# Fitting a minibinder to a BFN domain

A methionine sits on a strand of our target, a BFN domain-containing protein from Prevotellaceae. With a nearby isoleucine, leucine and valine, it forms a greasy patch bordered by loops carrying polar and charged side chains.

Target sequence: MATKERLIFKGVSEIVGTEDMGLLILTDENNMRQISIVCDKAMAVQLELRTKDIPIVNIMLPEVLCRMQGINPDSGYELLIDDLVEGQYRTTLYDKKNKKAEIIRASDAVLLSYVAKIPIYIDSVLLARQSVAYSENSRGVSLPVNTISDKMLQAALEKAIQEENYELASHLRDEKKRRERNSNKANNLSEIDERS

Starting binder, 82 residues: GEEEIRKEAFELFEKLLELMKLIKENPNNSEKYEDEFIKYYDQLEELLDEDEDLFYSDVALHLYYVFVGYAYGKIKRARRKR

A model of the two together, with the target as the first chain:
């Protein structure tokens, strides 16, 4: 078994019930398994800017420094996630040509990997323990809506509309309609039982 | 059953997320909310012990577990510094 496996960044998700955090979704190369890295909203925005190809990114600090230092796919830099300690992934940036290593925050590693197109890896045992089957529906949007309370659902819907997150708002509305249909079905069955 | 465990887990997630909000909103008076968070997080870990495979096969349940685990780690680090 390989000692490390390459990860591919797929997008930023958010969880219903929180406003100040994001989830960075990464998969193995075969799109079979995913892991999630918690990040603050500022980092989520930074990655979203790049996935949307917003032109200002070309003169932002990560891009400028990578160009100045020659950090690119051929440069011998790579990133490794090798532990999870108190909810935080431990990540190291390796400069293999100069035999240097630095601890780097996991969300910054994802950004650097995206900007410089350098590989990011995870320890194989860690991936096996922390991953779940990859769902294309979770890419870019987290949708754990079928079991949250009506109160959380309504609050999340209002927030999604306020933030003009219409993709999320649509999913939340669909779940609300599903619950209303199920409530009507349950009421009809109860009425039938009472007649008997 | 797995559906009952899943339902119980999401009830705990709701409480944990509400406590995270209260901790953020009350930075000078957060210890009682932190205590309550730890209590519910320990209950979540008991559910994970009952059916660990569920927490790693249900994507939604897994994402919330990752998120609250991150928050738990932050609380523990903050309490050690005090």
């Amino acid at each position: 078994m390989a000692t490390k496996e390459r990860l591919i960044f797929k997008g930023v998700s958010e969880i219903v019930g929180t406003e100040d955090m994001g989830l960075l979704i990464l998969t193995d190369e075969n799109n079979m398994r995913q892991i999630s890295i918690v990040c603050d909203k500022a980092m989520a925005v930074q990655l979203e800017l790049r996935t949307k190809d917003i032109p200002i990114v070309n003169i932002m600090l990560p891009e400028v420094l990578c160009r100045m230092q020659g950090i690119n796919p051929d440069s011998g830099y790579e990133l490794l996630i090798d532990d999870l300690v108190e909810g935080q992934y431990r990540t190291t940036l390796y400069d293999k040509k100069n035999k240097k290593a630095e601890i780097i925050r996991a969300s910054d590693a994802v950004l650097l990997s995206y900007v410089a197109k350098i590989p990011i890896y995870i320890d194989s045992v860690l991936l096996a323990r922390q991953s779940v089957a990859y769902s294309e529906n979770s890419r870019g949007v987290s949708l754990p809506v079928n079991t949250i309370s009506d109160k959380m659902l309504q609050a999340a819907l209002e927030k999604a509309i306020q933030e003009e997150n219409y993709e999320l708002a649509s999913h939340l509305r669909d779940e609300k309609k599903r619950r209303e249909r199920n409530s009507n079905k349950a009421n009809n069955l109860s009425e039938i039982d009472e007649r008997s | 059953g797995e559906e009952e465990i899943r339902k119980e887990a999401f009830e705990l997630f709701e409480k944990l997320l509400e406590l995270m909000k209260l901790i953020k909103e009350n930075p000078n008076n957060s210890e009682k909310y932190e205590d309550e968070f730890i209590k519910y997080y320990d209950q979540l870990e008991e559910l994970l012990d009952e059916d660990e495979d569920l927490f790693y096969s249900d994507v939604a349940l897994h994402l919330y577990y990752v998120f609250v685990g991150y928050a738990y780690g932050k609380i523990k680090r903050a309490r050690r510094k005090r």

The binder lays helix 4 across this patch, the target's Ile15, Met21, Leu23 and Val38, while helix 1 meets the target's stretch from Pro144 to Met152. All structures and binding effects here come from computer prediction, not laboratory measurement. Each mutant is made from, and compared with, the best design so far, called the baseline.

## 1. Lys24Leu + Arg80Tyr

The binder's Lys24 and Arg80 form salt bridges with the target's Asp20 and Glu86, respectively. The short version for this pair: binding is predicted to worsen, so the baseline stays.

Neither replacement finds a steady partner, and binder Arg77 loses its hydrogen bond to the target's Glu86 backbone. These acidic loops probably favor positive partners.

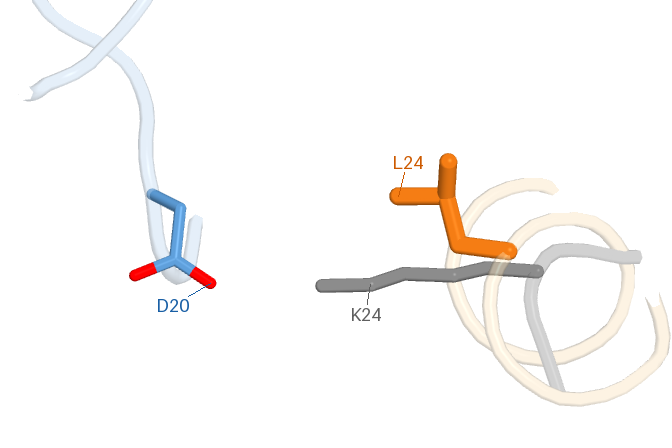
Lys24Leu near target Asp20, with the old side chain gray, the new one orange and target residues blue. The close-ups each come from a single predicted structure, whose polar contacts are dashed; some don't hold up in repeat predictions, and the text doesn't count them.

## 2. Leu63Ala + Lys74Gln

On helix 4, Leu63 rests against target Leu23, while Lys74 has no lasting contact. Introduce these mutations and what you get is an improvement in predicted binding. Both are kept.

Ala63 only grazes target Leu23, and Gln74 brushes target Gln88. A smaller residue at 63 may let the helix settle more comfortably, though either mutation could be responsible.

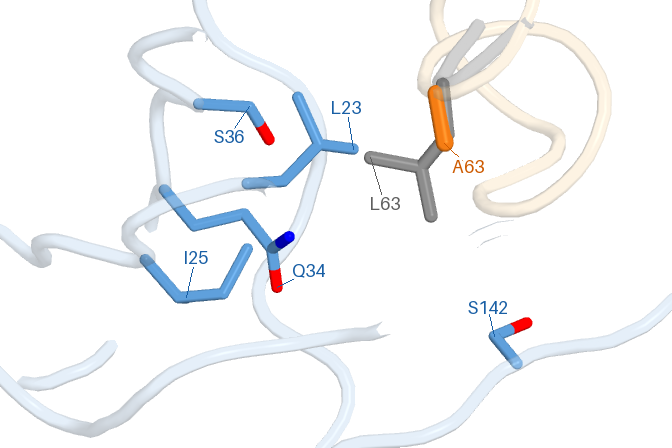
Leu63Ala among target Leu23, Gln34 and Ser36.

## 3. Phe10Asp + His62Ile

Binder Phe10 leans on target Thr147. Binder His62 hydrogen-bonds to the target's Gln130 backbone and lies against its Val132. I'd call this pair a heavy loser for predicted binding, and it is dropped.

The mutant cannot be placed reliably on the target, so there are no new contacts to read. Isoleucine cannot supply histidine's hydrogen bond, and aspartate puts a charge where a nonpolar ring sat; either might hurt.

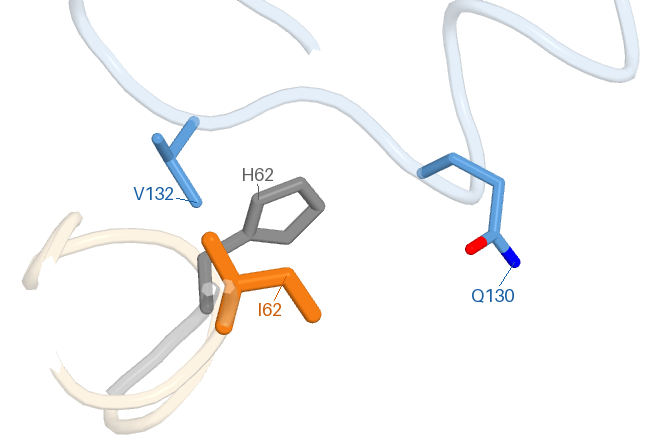
His62Ile beside target Gln130 and Val132.

## 4. Glu14Tyr + Leu17Lys + Phe67Tyr

On helix 1, Glu14 touches target Met152 and Leu17 touches target Gly17. Binder Phe67 covers the target's Ile15, Thr18, Met21 and Val38. The short version for this trio: much worse predicted binding, and no change of baseline.

Tyr14 finds no stable contact, Lys17 meets target Thr18, and Tyr67 loses target Val38. A hydroxyl may suit the greasy patch poorly, but the helix 1 mutations could matter as much.

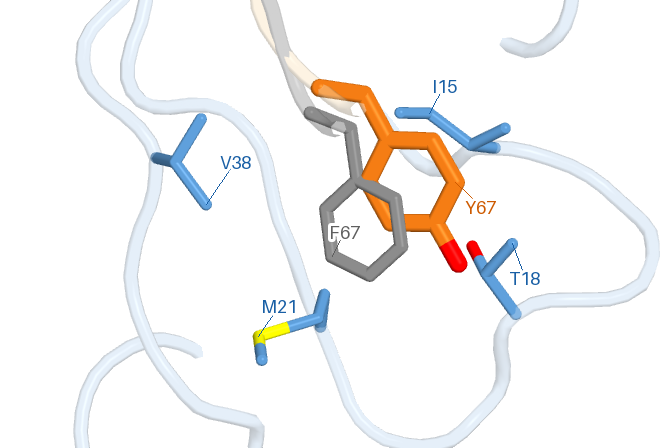
Phe67Tyr with target Ile15, Thr18, Met21 and Val38.

## 5. Leu17Met + His62Phe + Val66Ala

The binder's Leu17 touches target Gly17, His62 holds target Gln130 and Val132, and Val66 sits on target Ser36. Introduce all three mutations and you get a steep decline in modelled binding. None is kept.

Met17 adds target Met152, and Phe62 spreads over target Ile35 and Gln130 through Val132, but without the backbone hydrogen bond. Ala66 merely skims target Val38. Extra packing apparently cannot make up for what is lost.

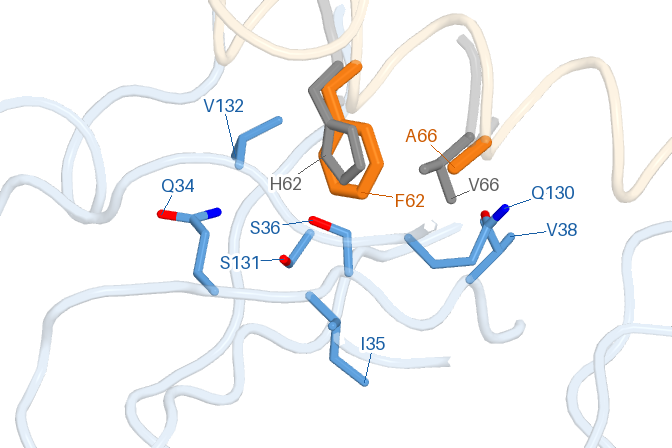
His62Phe + Val66Ala with target Ile35, Ser36, Val38, Gln130 and Val132.

## 6. Glu11Lys + Gly69Asn

Glu11 on helix 1 has no steady partner, and Gly69 on helix 4 lightly touches target Glu86 and Gly87. I'd call this pair a predicted winner for binding the target. It becomes the baseline.

Contacts at both positions stay the same. Elsewhere, binder Arg77 gains a hydrogen bond to the target's Val85 backbone, and binder Phe10 leaves target Thr147. The benefit may be indirect, since local contacts do not explain it.

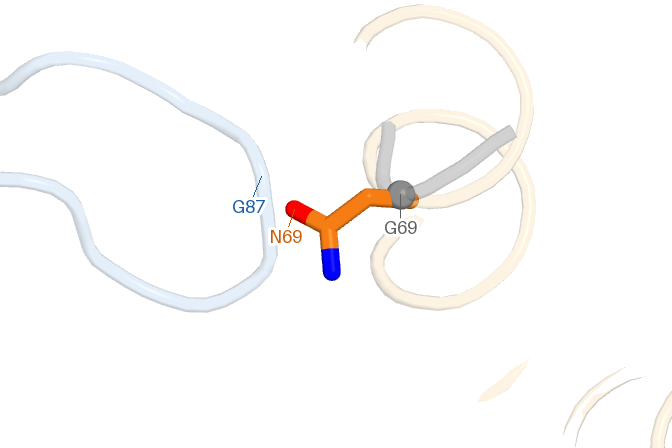
Gly69Asn next to target Gly87.

## 7. Glu14Ala + Arg77Ser

Binder Glu14 hydrogen-bonds to target Ser149 and touches target Met152. Binder Arg77 bonds to the target's Val85 and Glu86 backbone, pairs with Glu86's charge and lies against Gln88. The short version: likely worse binding, by prediction, so both originals stay.

Ala14 and Ser77 keep only faint contact with target Met152 and Glu86, respectively. The short side chains presumably cannot replace the lost polar anchors.

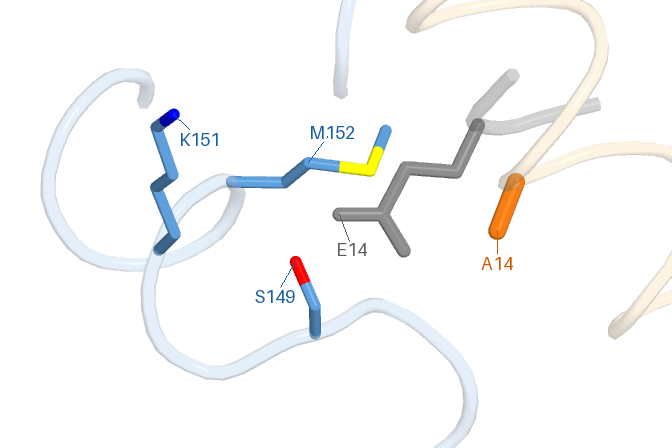
Glu14Ala near target Ser149, Lys151 and Met152.

## 8. Tyr56Arg + Tyr64Phe

Tyr56 on helix 3 rests on target Gln130. Binder Tyr64 meets target Ile15 and hydrogen-bonds to the target's Val16 backbone. Introduce this pair and computed binding declines, leaving the baseline in place.

Arg56 makes a backbone-to-backbone bond with target Ala133. Phe64 touches target Ile15 and Leu143 but loses the Val16 bond, and binder Arg77 loses its backbone bonds too. The missing hydroxyl is a plausible cause, though it is not tested alone.

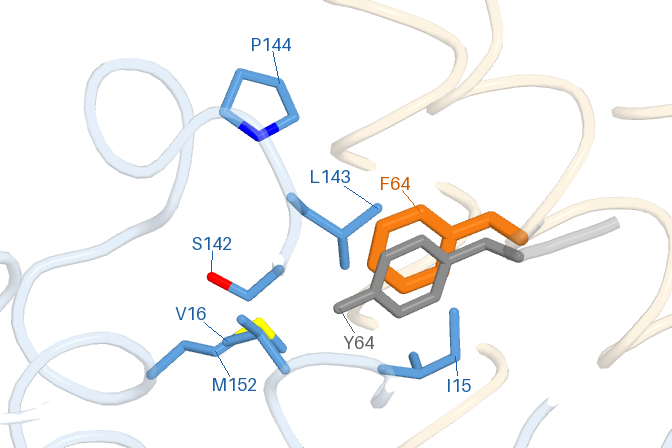
Tyr64Phe among target Ile15, Val16 and Leu143.

## 9. Phe10Ala

The ring of binder Phe10 lies against target Pro144. I'd call Phe10Ala about neutral for predicted binding, and the baseline keeps phenylalanine.

Ala10 contacts target Thr147, the binder's Phe13 and Ala60 pick up target Leu143, and its Val59 gains target Val132. Other residues seem to compensate for the ring. That suggests mutant 3 suffers from the aspartate or from His62Ile more than from ring loss.

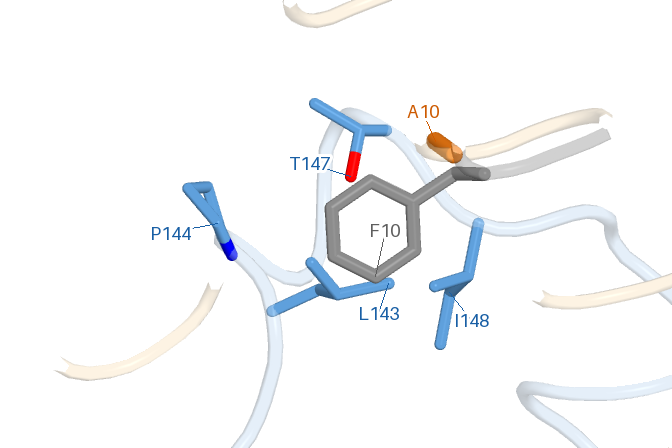
Phe10Ala with target Leu143, Pro144 and Thr147.

## 10. Glu14Met + Asp58Ser

Binder Glu14 engages target Ser149 and Met152, while Asp58, in a binder loop, grazes target Val132. The short version for these two: binding is expected to weaken, and neither is kept.

Met14 nestles against target Leu143, Ile148 and Met152 but gives up the Ser149 hydrogen bond. Ser58 has no steady contact, and binder Arg77 releases target Val85. Greasy contact may be a poor trade for a polar bond here.

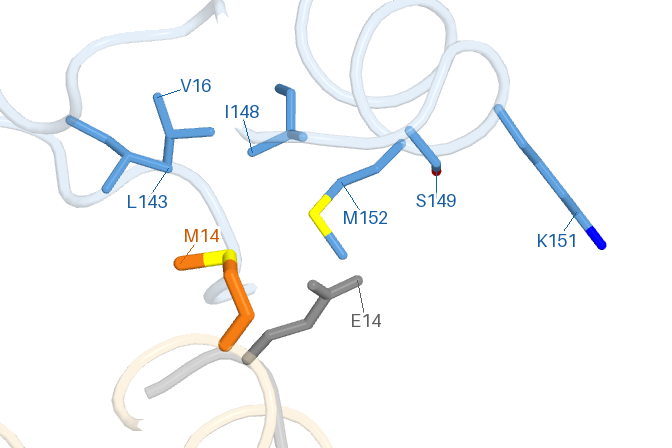
Glu14Met among target Leu143, Ile148, Ser149 and Met152.

## 11. Leu17Phe + Ser57Gln + Ala60Arg

Binder Leu17 sits on target Gly17; Ser57 and Ala60 just reach target Val132 and Pro144, respectively. Introduce these larger residues and what you get is a sharp fall in predicted binding. The baseline holds.

Phe17 leaves Gly17 and only brushes target Thr147, while Gln57 and Arg60 gain nothing. Binder Tyr64 loses its bond to target Val16, and helix 1 loses packing against target Pro144 and Met152. The added bulk probably disturbs neighboring contacts.

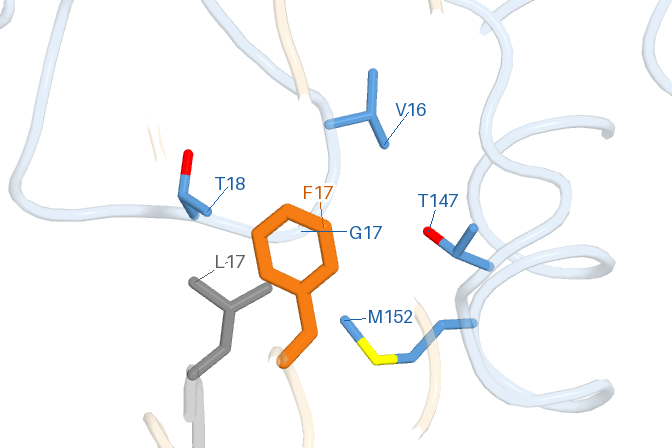
Leu17Phe near target Val16, Gly17 and Thr147.

## 12. Phe67Leu

Binder Phe67 spans target Ile15, Thr18, Met21 and Val38. I'd call Phe67Leu a winner for modelled binding, and it is carried forward.

Leu67 lets go of Thr18 but keeps the hydrophobic partners, and binder Tyr70 gains contact with target Met21. This mutation comes alone, so it earns the credit. Leucine likely covers the patch while leaving more room for the tyrosine.

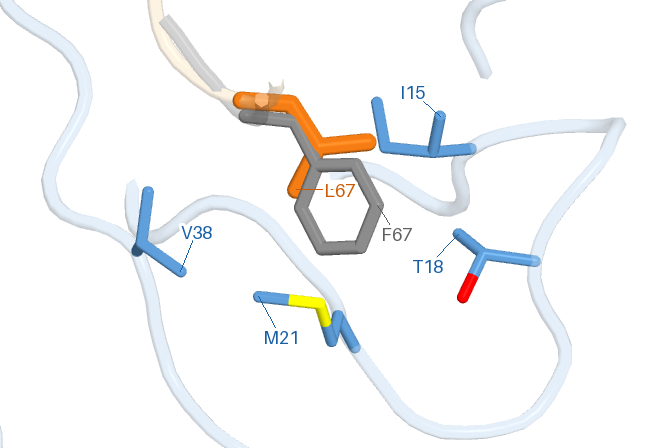
Phe67Leu with target Ile15, Thr18, Met21 and Val38.

## 13. Val59Lys + Leu61Val + Ala71Met

On helix 4, Val59 skims target Gln34, Ala133 and Ser135, while Leu61 and Ala71 make no lasting contact. The short version for this trio: better predicted binding. All three join the baseline.

Lys59 hydrogen-bonds to target Gln34 and Ser138, Met71 reaches target Met21, and Val61 remains unengaged. Binder Gln74 loses a bond to target Gln88. Longer side chains that match their surroundings, polar at 59 and greasy at 71, plausibly outweigh that loss.

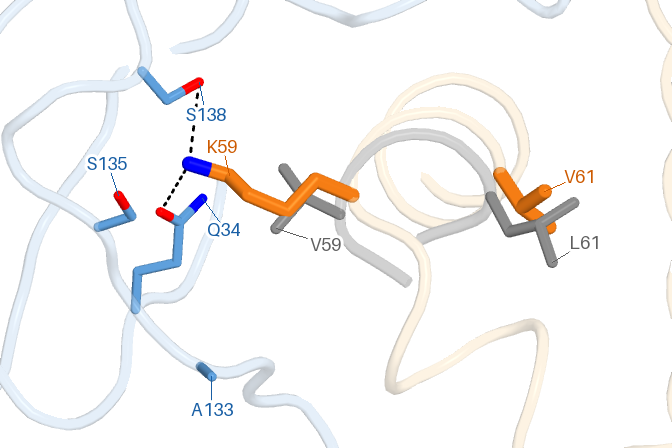
Val59Lys + Leu61Val with target Gln34, Ala133, Ser135 and Ser138.

## 14. Glu14Arg + Leu67Met

Binder Glu14 now bonds to both backbone and side chain of target Ser149 and touches target Met152. Binder Leu67 covers target Ile15, Met21 and Val38. Introduce this pair and predicted binding drops, so it is set aside.

The binder shifts position. Arg14 hardly reaches target Asn146 and Thr147, and Met67 trades target Val38 for Leu23. Arginine cannot accept hydrogen bonds as glutamate does, which may contribute to the movement.

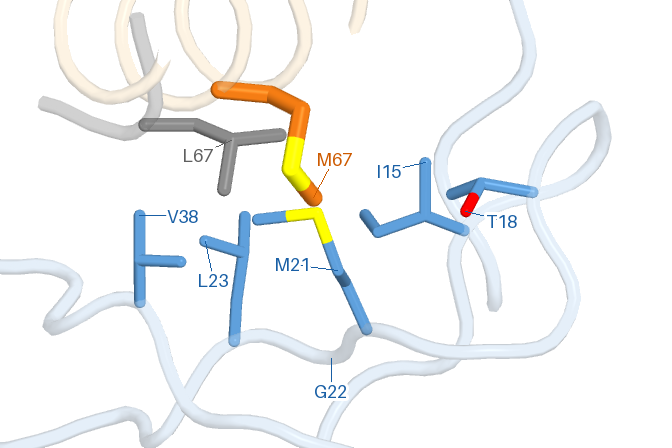
Leu67Met among target Ile15, Met21, Leu23 and Val38.

## 15. Tyr56Leu + Ala63Asn

Binder Tyr56 lies on target Gln130, and Ala63 lightly touches target Ile15, Leu23 and Val141. I'd call this pair a loser for expected binding; the baseline stands.

Leu56 makes only glancing contacts. Asn63 presses on target Leu23 and hydrogen-bonds to target Ser36, yet binder Met71 loses target Met21. Removing the ring or crowding position 63 could each cost more than the new bond brings.

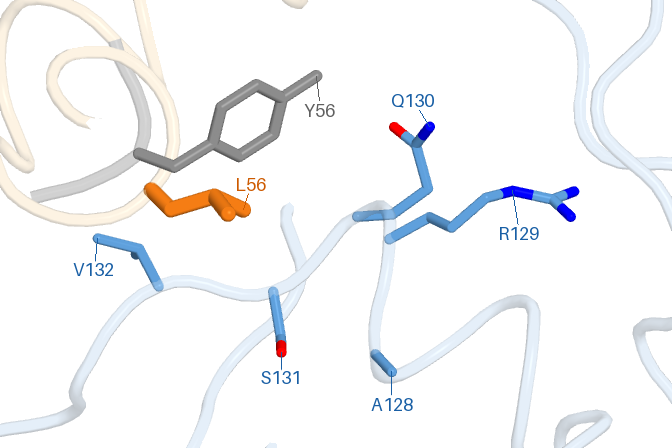
Tyr56Leu beside target Arg129, Gln130 and Val132.

## 16. Arg6Met + Lys7Val + Phe10Leu

On helix 1, Arg6 meets target Pro144, Lys7 meets target Thr147, and Phe10 covers target Leu143 and Pro144. The short version here: far worse computed binding, and nothing is kept.

Met6 and Val7 disengage, although Leu10 retains the ring's partners and adds target Thr147. The binder's Lys59, Val66 and Met71 also lose contacts. Since Phe10Ala is tolerated on an earlier baseline, I suspect the loss of the long, basic side chains.

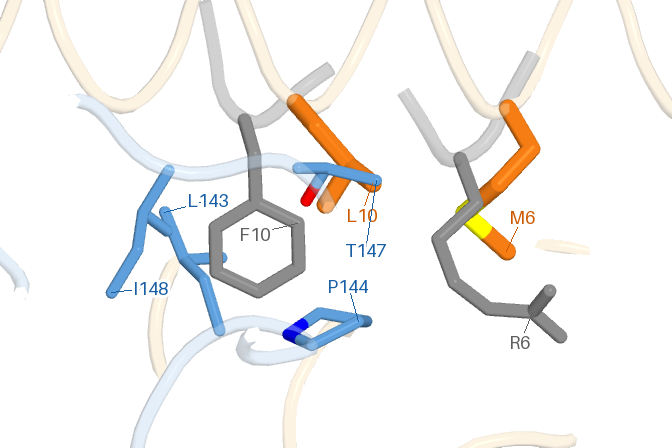
Phe10Leu + Arg6Met with target Leu143, Pro144 and Thr147.

## 17. Ser57Gln + Tyr70Ile

Binder Ser57 grazes target Val132, while Tyr70 stretches across target Met21, Val38 and Gln88. Introduce these mutations and you get a large decline in predicted binding. The baseline is unchanged.

Gln57 has no steady partner. Ile70 touches target Val38 and Gly87 but misses Met21 and Gln88, and the binder's Val66 and Met71 lose their packing. Isoleucine is probably too short to replace tyrosine, though Ser57Gln, also present in mutant 11, may share the blame.

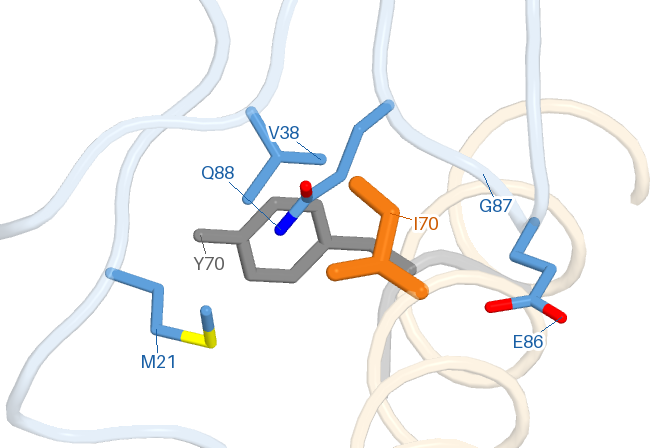
Tyr70Ile among target Met21, Val38, Gly87 and Gln88.

## What this target wants

The best design is mutant 13, predicted to bind far better than the start, with a confidently modelled interface. It carries Glu11Lys + Val59Lys + Leu61Val + Leu63Ala + Phe67Leu + Gly69Asn + Ala71Met + Lys74Gln.

Final sequence: GEEEIRKEAFKLFEKLLELMKLIKENPNNSEKYEDEFIKYYDQLEELLDEDEDLFYSDKAVHAYYVLVNYMYGQIKRARRKR

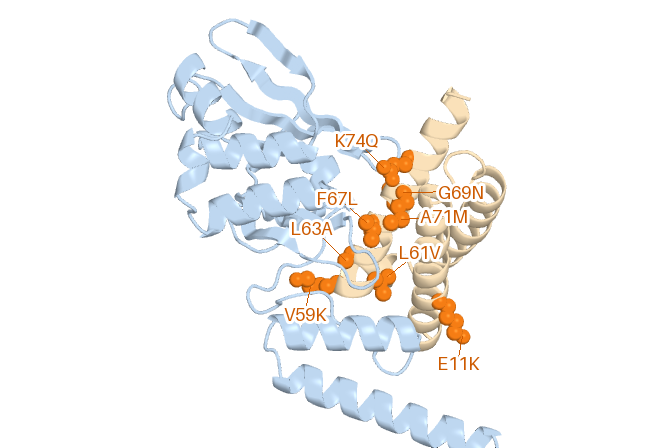
The final complex, with the target pale blue, the binder pale orange and side chains that differ from the start as orange spheres.

At the center, the predictions favor a hydrophobic helix 4 face over target Ile15, Met21 and Val38: leucine at 67, tyrosines at 64 and 70, methionine at 71 and a small residue at 63. Only leucine's benefit is isolated; the other preferences are inferred from combined mutations.

Around the rim, they favor matched polar partners: binder Glu14 for target Ser149, Lys59 for target Gln34 and Ser138, and His62 and Tyr64 for the target's backbone at Gln130 and Val16. Positive side chains at binder positions 24, 77 and 80 suit target Asp20 and Glu86. The binder's Arg6, Lys7 and Tyr56 also appear worth keeping.

The predictions argue against adding bulk around binder positions 17, 57 and 60, and against trading the rim's hydrogen bonds or salt bridges for greasy side chains, even when the replacement touches more of the target.